Designing a minibinder against a DUF4232 domain-containing protein

An aspartate sits in a loop of the target, a DUF4232 domain-containing protein from Streptosporangiales, offering a negative charge at a site otherwise rich in arginines and hydrophobic side chains. An 89-residue minibinder meets this site mainly through its second and fourth helices.

Target sequence: MKALIVTGAMLGTIAAATVPAQAAGAQAEAQPVQCTAGRLKAQVGRIDPAAGNRFAPLVLTNVSGRSCWTRGFVGLIMIDAHRDALTTRVRRDGPAGPRVVLAPGGRAVARLHWGAVETGAETSCPAPSGLLVIPPDERAFLDIPFKADRVCDHGLIRVGPLKKG

Starting binder sequence: SVYEKLLEAKTVEEHYEARAKIYELIQEAVKNEDPEALRKLISVLDTLIAEAEPKIDDEDFLQIYLNYVFQRESAQRRLNEVLAKLAAQ

Every structure and every change in binding described here is computed, not measured. Each mutation is made in the binder, on the running best, which at first is the starting design.

1. Q: Arginine 78, in helix 4, lies against target Asp84 and forms a salt bridge with it. Does arginine 78 to alanine weaken the predicted interaction?

A: Yes, the predicted interaction is far weaker. Alanine keeps no lasting hold on the target, and binder Tyr23, Gln27 and Ser74 lose hydrogen bonds to the same loop. A positive charge here probably steadies that whole network. The starting design stays.

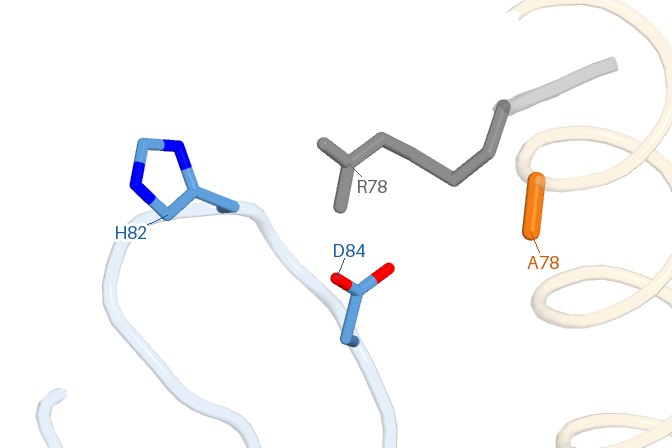
Arginine 78 to alanine near target His82 and Asp84, with the old side chain gray, the new one orange and target residues blue. Here and below, any dashes link polar atoms that lie close in one sampled model; the text counts only contacts that most of the models share.

2. Q: Serine 74, in helix 4, hydrogen-bonds to the backbone of target Arg83. Is serine 74 to lysine bad news for predicted binding?

A: Yes, predicted binding suffers badly, and the mutant is dropped. It cannot be placed reliably on the target, so its contacts are unknown. Lysine may be too long for a position so near the loop.

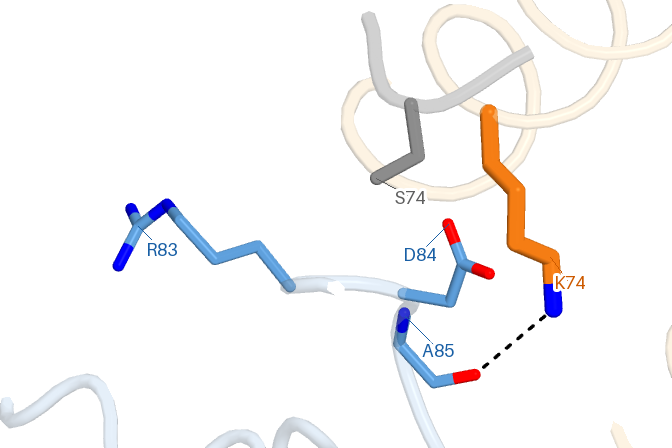
Serine 74 to lysine, with target Arg83, Asp84 and Ala85.

3. Q: Binder Arg78 still pairs with target Asp84. Is the arginine 78 to lysine mutant predicted to bind worse than the running best?

A: No, it is predicted to bind better and becomes the running best. Lysine keeps the salt bridge, which alanine could not, suggesting that charge is the main requirement. Binder Arg19 gains contacts with the loop while binder Tyr23 loses some, so the source of the improvement is unclear.

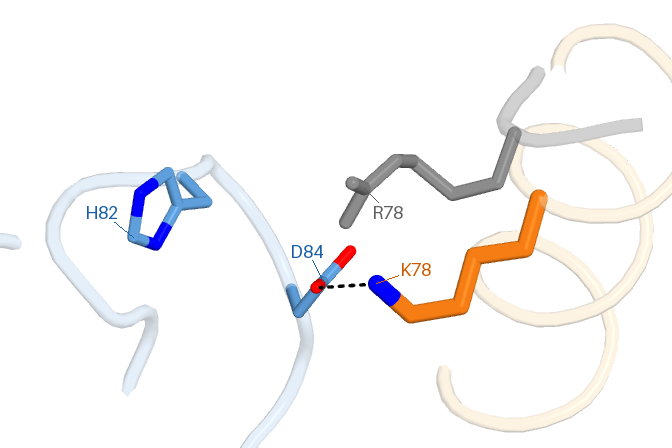
Arginine 78 to lysine, with target His82 and Asp84.

4. Q: In helix 4, leucine 66 touches target Ile77 and Ile134, and lysine 78 pairs with target Asp84. Do leucine 66 to tyrosine and lysine 78 to arginine together make a stronger or a weaker predicted binder?

A: A stronger predicted binder, and both are carried forward. Tyrosine keeps both isoleucines and reaches target Gly75, while arginine retains the salt bridge. Tyr66 is now the binder's only difference from the start, so it accounts for the net gain, probably by covering more of the hydrophobic strand surface.

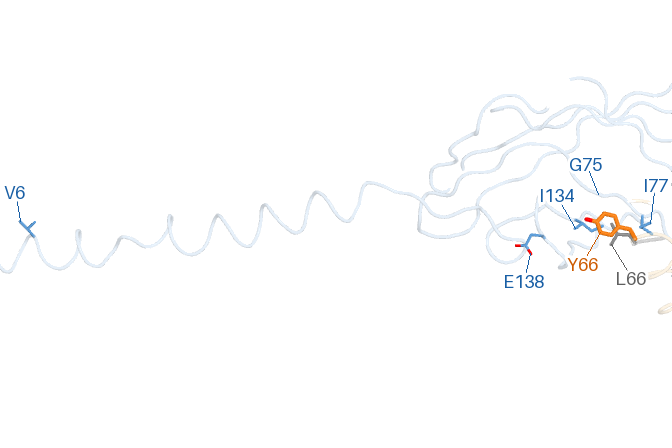
Leucine 66 to tyrosine, with target Gly75, Ile77, Ile134 and Glu138.

5. Q: Glutamine 63, in helix 4, hydrogen-bonds to the backbone of target Leu76 and Thr88 and touches target Val90. Quick check on glutamine 63 to phenylalanine: gain, loss or wash?

A: A predicted loss, so glutamine stays. The ring rests against target Gly75 and Val90 but cannot replace the hydrogen bonds. The target's backbone here seems to need a polar partner.

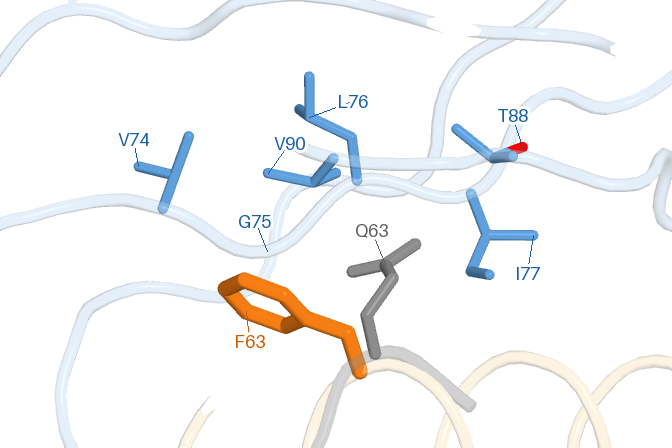
Glutamine 63 to phenylalanine, with target Gly75, Leu76, Thr88 and Val90.

6. Q: Arginine 19, in helix 2, hydrogen-bonds to the backbone of target Ala85 and Leu86 and leans on target Thr87. Does arginine 19 to asparagine weaken the modelled interaction?

A: No, the modelled interaction tightens, and asparagine is kept. It both touches and hydrogen-bonds to target Thr87, which also gains a bond to the backbone of binder Ala20. Binder Glu13 pairs with target Arg89 as well. The shorter side chain may let helix 2 settle more snugly.

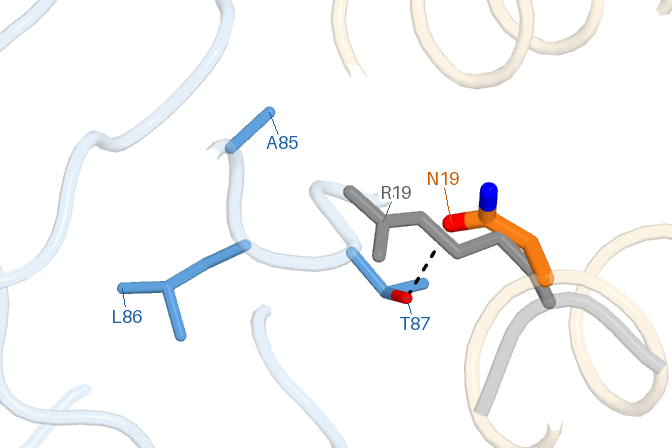
Arginine 19 to asparagine, with target Ala85, Leu86 and Thr87.

7. Q: Tyrosine 23, in helix 2, hydrogen-bonds to target Asp80 and sits against target Leu86. Is tyrosine 23 to phenylalanine bad news for predicted binding?

A: Yes, predicted binding suffers, and tyrosine stays. Phenylalanine touches target Ala85 and Leu86 but offers the aspartate no hydrogen bond. Since only the hydroxyl is removed, that bond is the likely difference.

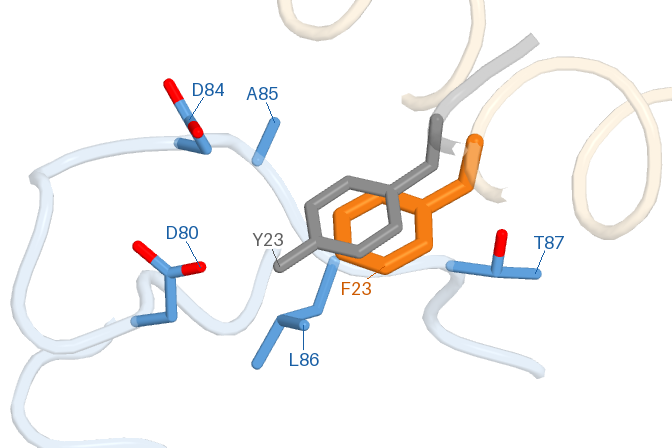
Tyrosine 23 to phenylalanine, with target Asp80, Ala85 and Leu86.

8. Q: Binder Ser74 now touches target Asp84 and hydrogen-bonds to the backbone of target Ala85. Is the serine 74 to alanine mutant predicted to bind worse than the running best?

A: No, the predictions are comparable, and serine remains. Alanine still fits against target Asp84 without the hydrogen bond. Together with the lysine result, this suggests that small size matters more than polarity here.

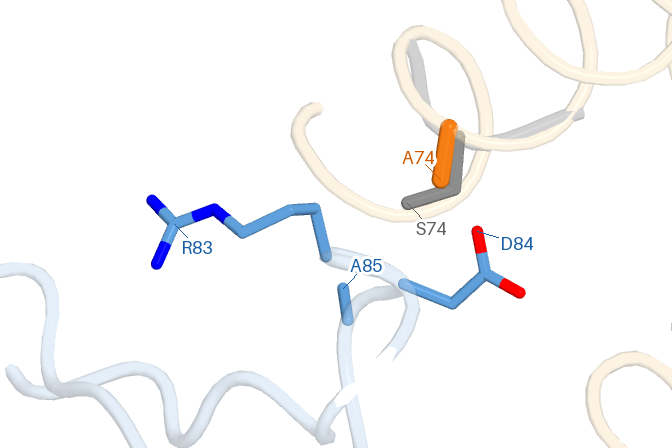
Serine 74 to alanine, with target Arg83, Asp84 and Ala85.

9. Q: Binder Ser74 meets target Asp84 and Ala85. A turn away, binder Arg77 hydrogen-bonds to the backbone of target His82 and Arg83 and forms a salt bridge with target Asp84. Do serine 74 to isoleucine and arginine 77 to tyrosine make a stronger or a weaker predicted binder?

A: A much weaker predicted binder, and neither is kept. Isoleucine still touches target Asp84, but tyrosine finds no stable partner. Losing the arginine's network, crowding at position 74, or both could be responsible.

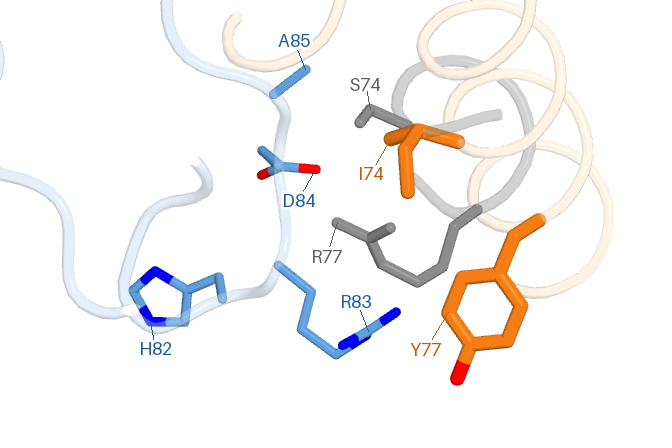
Serine 74 to isoleucine and arginine 77 to tyrosine, with target His82 through Ala85.

10. Q: Asparagine 67, in helix 4, touches target Ile77 and hydrogen-bonds to the backbone of target Thr88, while binder Arg77 grips target His82 through Asp84. Quick check on asparagine 67 to phenylalanine with arginine 77 to glycine: gain, loss or wash?

A: A large predicted loss, and both are dropped. Phenylalanine spreads over target Ile77, Leu86, Thr87 and Thr88 without the hydrogen bond. Glycine lets go of the loop and may also loosen the helix. Their separate costs cannot be told apart.

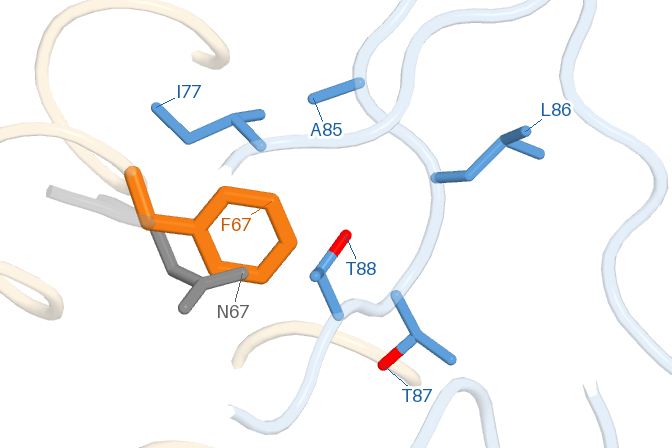
Asparagine 67 to phenylalanine, with target Ile77, Leu86, Thr87 and Thr88.

11. Q: Binder Tyr66 covers target Gly75, Ile77 and Ile134 and hydrogen-bonds to the backbone of target Glu138. Does tyrosine 66 to phenylalanine weaken the predicted interaction?

A: No, the predicted interaction is essentially unaffected, and tyrosine stays. Phenylalanine holds only the isoleucines. The advantage over leucine therefore seems to come from the aromatic ring rather than the hydroxyl.

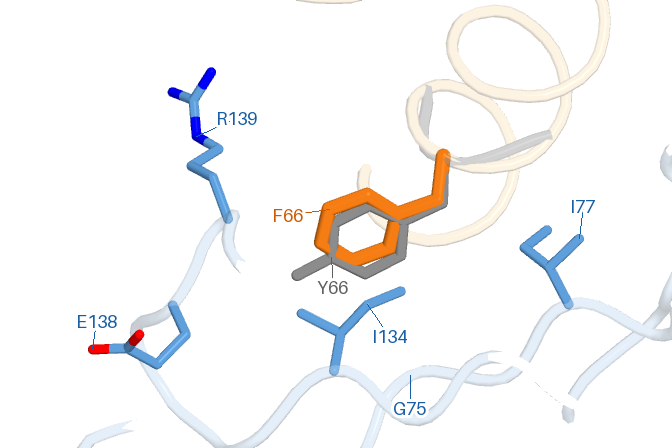
Tyrosine 66 to phenylalanine, with target Gly75, Ile77, Ile134 and Glu138.

12. Q: Alanine 20, in helix 2, hydrogen-bonds through its backbone to target Thr87, and binder Arg78 pairs with target Asp84. Is alanine 20 to glycine with arginine 78 to lysine bad news for predicted binding?

A: Yes, predicted binding falls, and neither is adopted. Both interactions survive, but binder Gln27 loses its bond to target Asp84. Glycine may destabilize helix 2, although lysine's earlier benefit comes from a different background and does not clear it here.

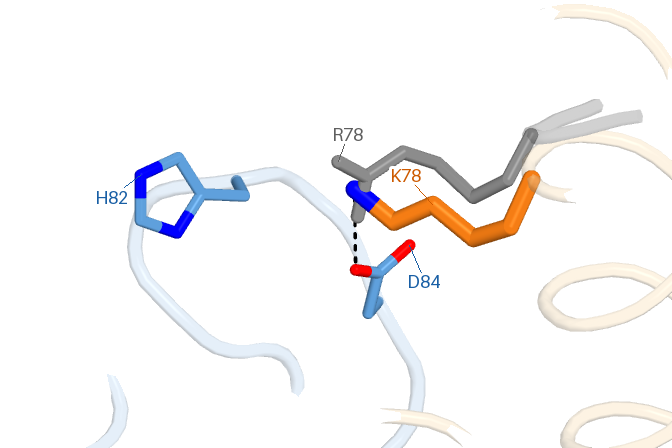
Arginine 78 to lysine, with target His82 and Asp84.

13. Q: Glutamine 27, in helix 2, hydrogen-bonds to target Asp84. Is the glutamine 27 to asparagine mutant expected to bind worse than the running best?

A: No, expected binding is comparable, and glutamine remains. The shorter amide only grazes the aspartate. That bond appears dispensable, perhaps because binder Arg77 and Arg78 already engage the same residue.

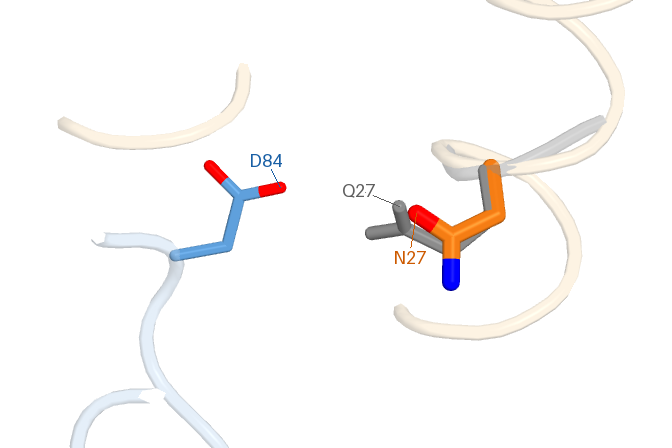
Glutamine 27 to asparagine, with target Asp84.

14. Q: Binder Asn67 touches target Ile77 and bonds to the backbone of target Thr88. Which better describes the asparagine 67 to valine mutant: a stronger predicted binder or a weaker one?

A: A weaker predicted binder, so asparagine stays. Valine merely brushes target Ile77, Ala85, Leu86 and Thr88. Like phenylalanine, its side chain cannot hydrogen-bond to the backbone, which is probably what this position calls for.

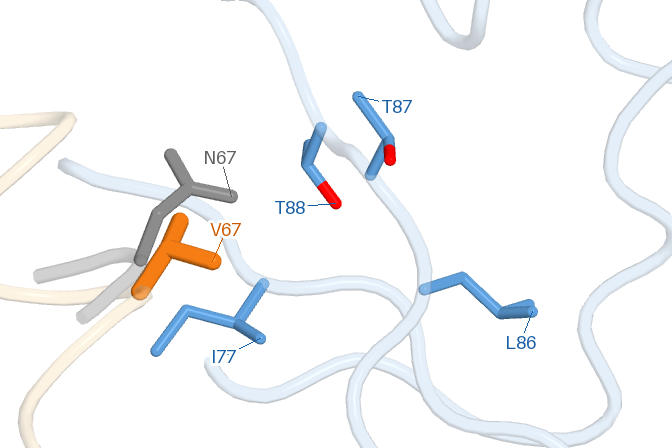
Asparagine 67 to valine, with target Ile77, Leu86, Thr87 and Thr88.

15. Q: Glutamate 13, in helix 2, forms a salt bridge with target Arg89. Tyrosine 65, in helix 4, lies against target Arg139 and hydrogen-bonds to it. Quick check on glutamate 13 to tyrosine with tyrosine 65 to phenylalanine: gain, loss or wash?

A: A predicted wash, and neither is kept. The new tyrosine makes no persistent contact, while phenylalanine still rests on target Arg139. The lost polar interactions seem to add little, possibly because water competes for them.

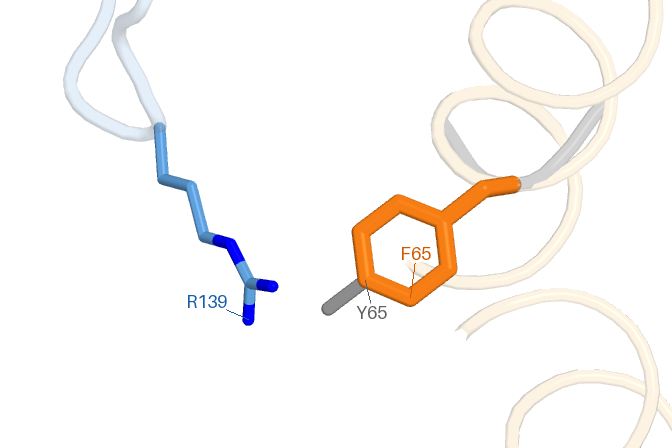
Tyrosine 65 to phenylalanine, with target Arg139.

16. Q: Glutamate 59, in helix 4, lies along target Arg92 and forms a salt bridge with it. Does glutamate 59 to leucine weaken the computed interaction?

A: No, the computed interaction is about the same, and glutamate stays. Leucine still touches the arginine, and neighboring binder Asp60 picks up the salt bridge, which may compensate.

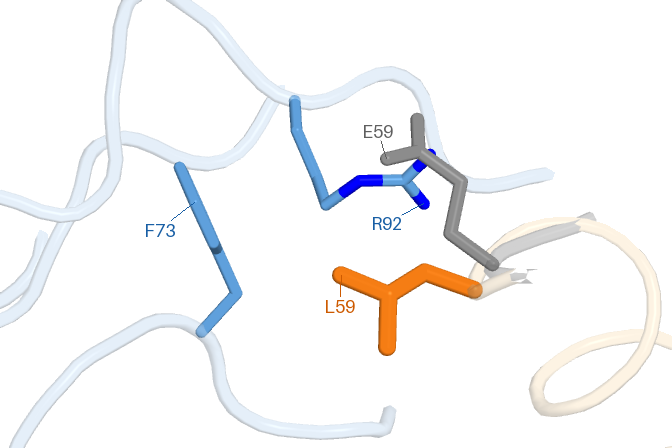
Glutamate 59 to leucine, with target Phe73 and Arg92.

The overall best is mutant 6, which differs from the start by arginine 19 to asparagine and leucine 66 to tyrosine. It is predicted to bind far better than the starting design, and its interface is modelled with confidence.

Final binder sequence: SVYEKLLEAKTVEEHYEANAKIYELIQEAVKNEDPEALRKLISVLDTLIAEAEPKIDDEDFLQIYYNYVFQRESAQRRLNEVLAKLAAQ

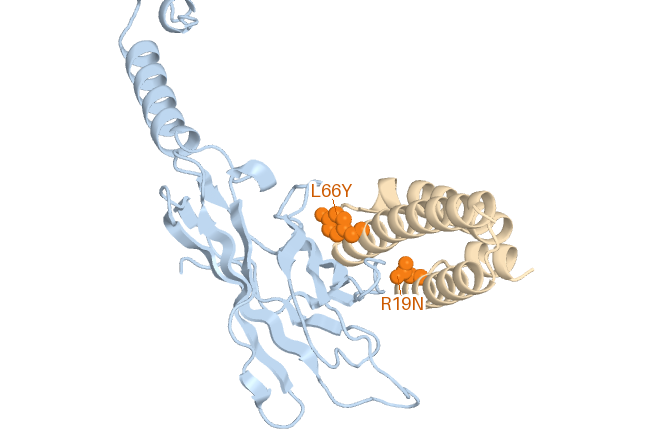
The whole final complex, with the target pale blue, the binder pale orange and the side chains that differ from the start as orange spheres.

At the target's Asp84 loop, the predictions favor a positive side chain at binder position 78, a small one at 74, and a tyrosine at 23 whose hydroxyl reaches target Asp80. Binder Arg77 probably matters too, though it is replaced only alongside other mutations. Over the hydrophobic strands around target Ile77 and Ile134, they favor an aromatic ring at binder position 66, beside the binder's untested Phe70. Between these regions they favor hydrogen-bonding amides: binder Gln63 and Asn67 for the target's backbone, and binder Asn19 for target Thr87.

Binder positions 13, 27, 59 and 65 tolerate the substitutions tried. The predictions argue against removing the charge at 78, placing a long side chain at 74, or trading the hydrogen bonds at 23, 63 and 67 for hydrophobic contact. Less certainly, they also argue against glycine in the contacting helices.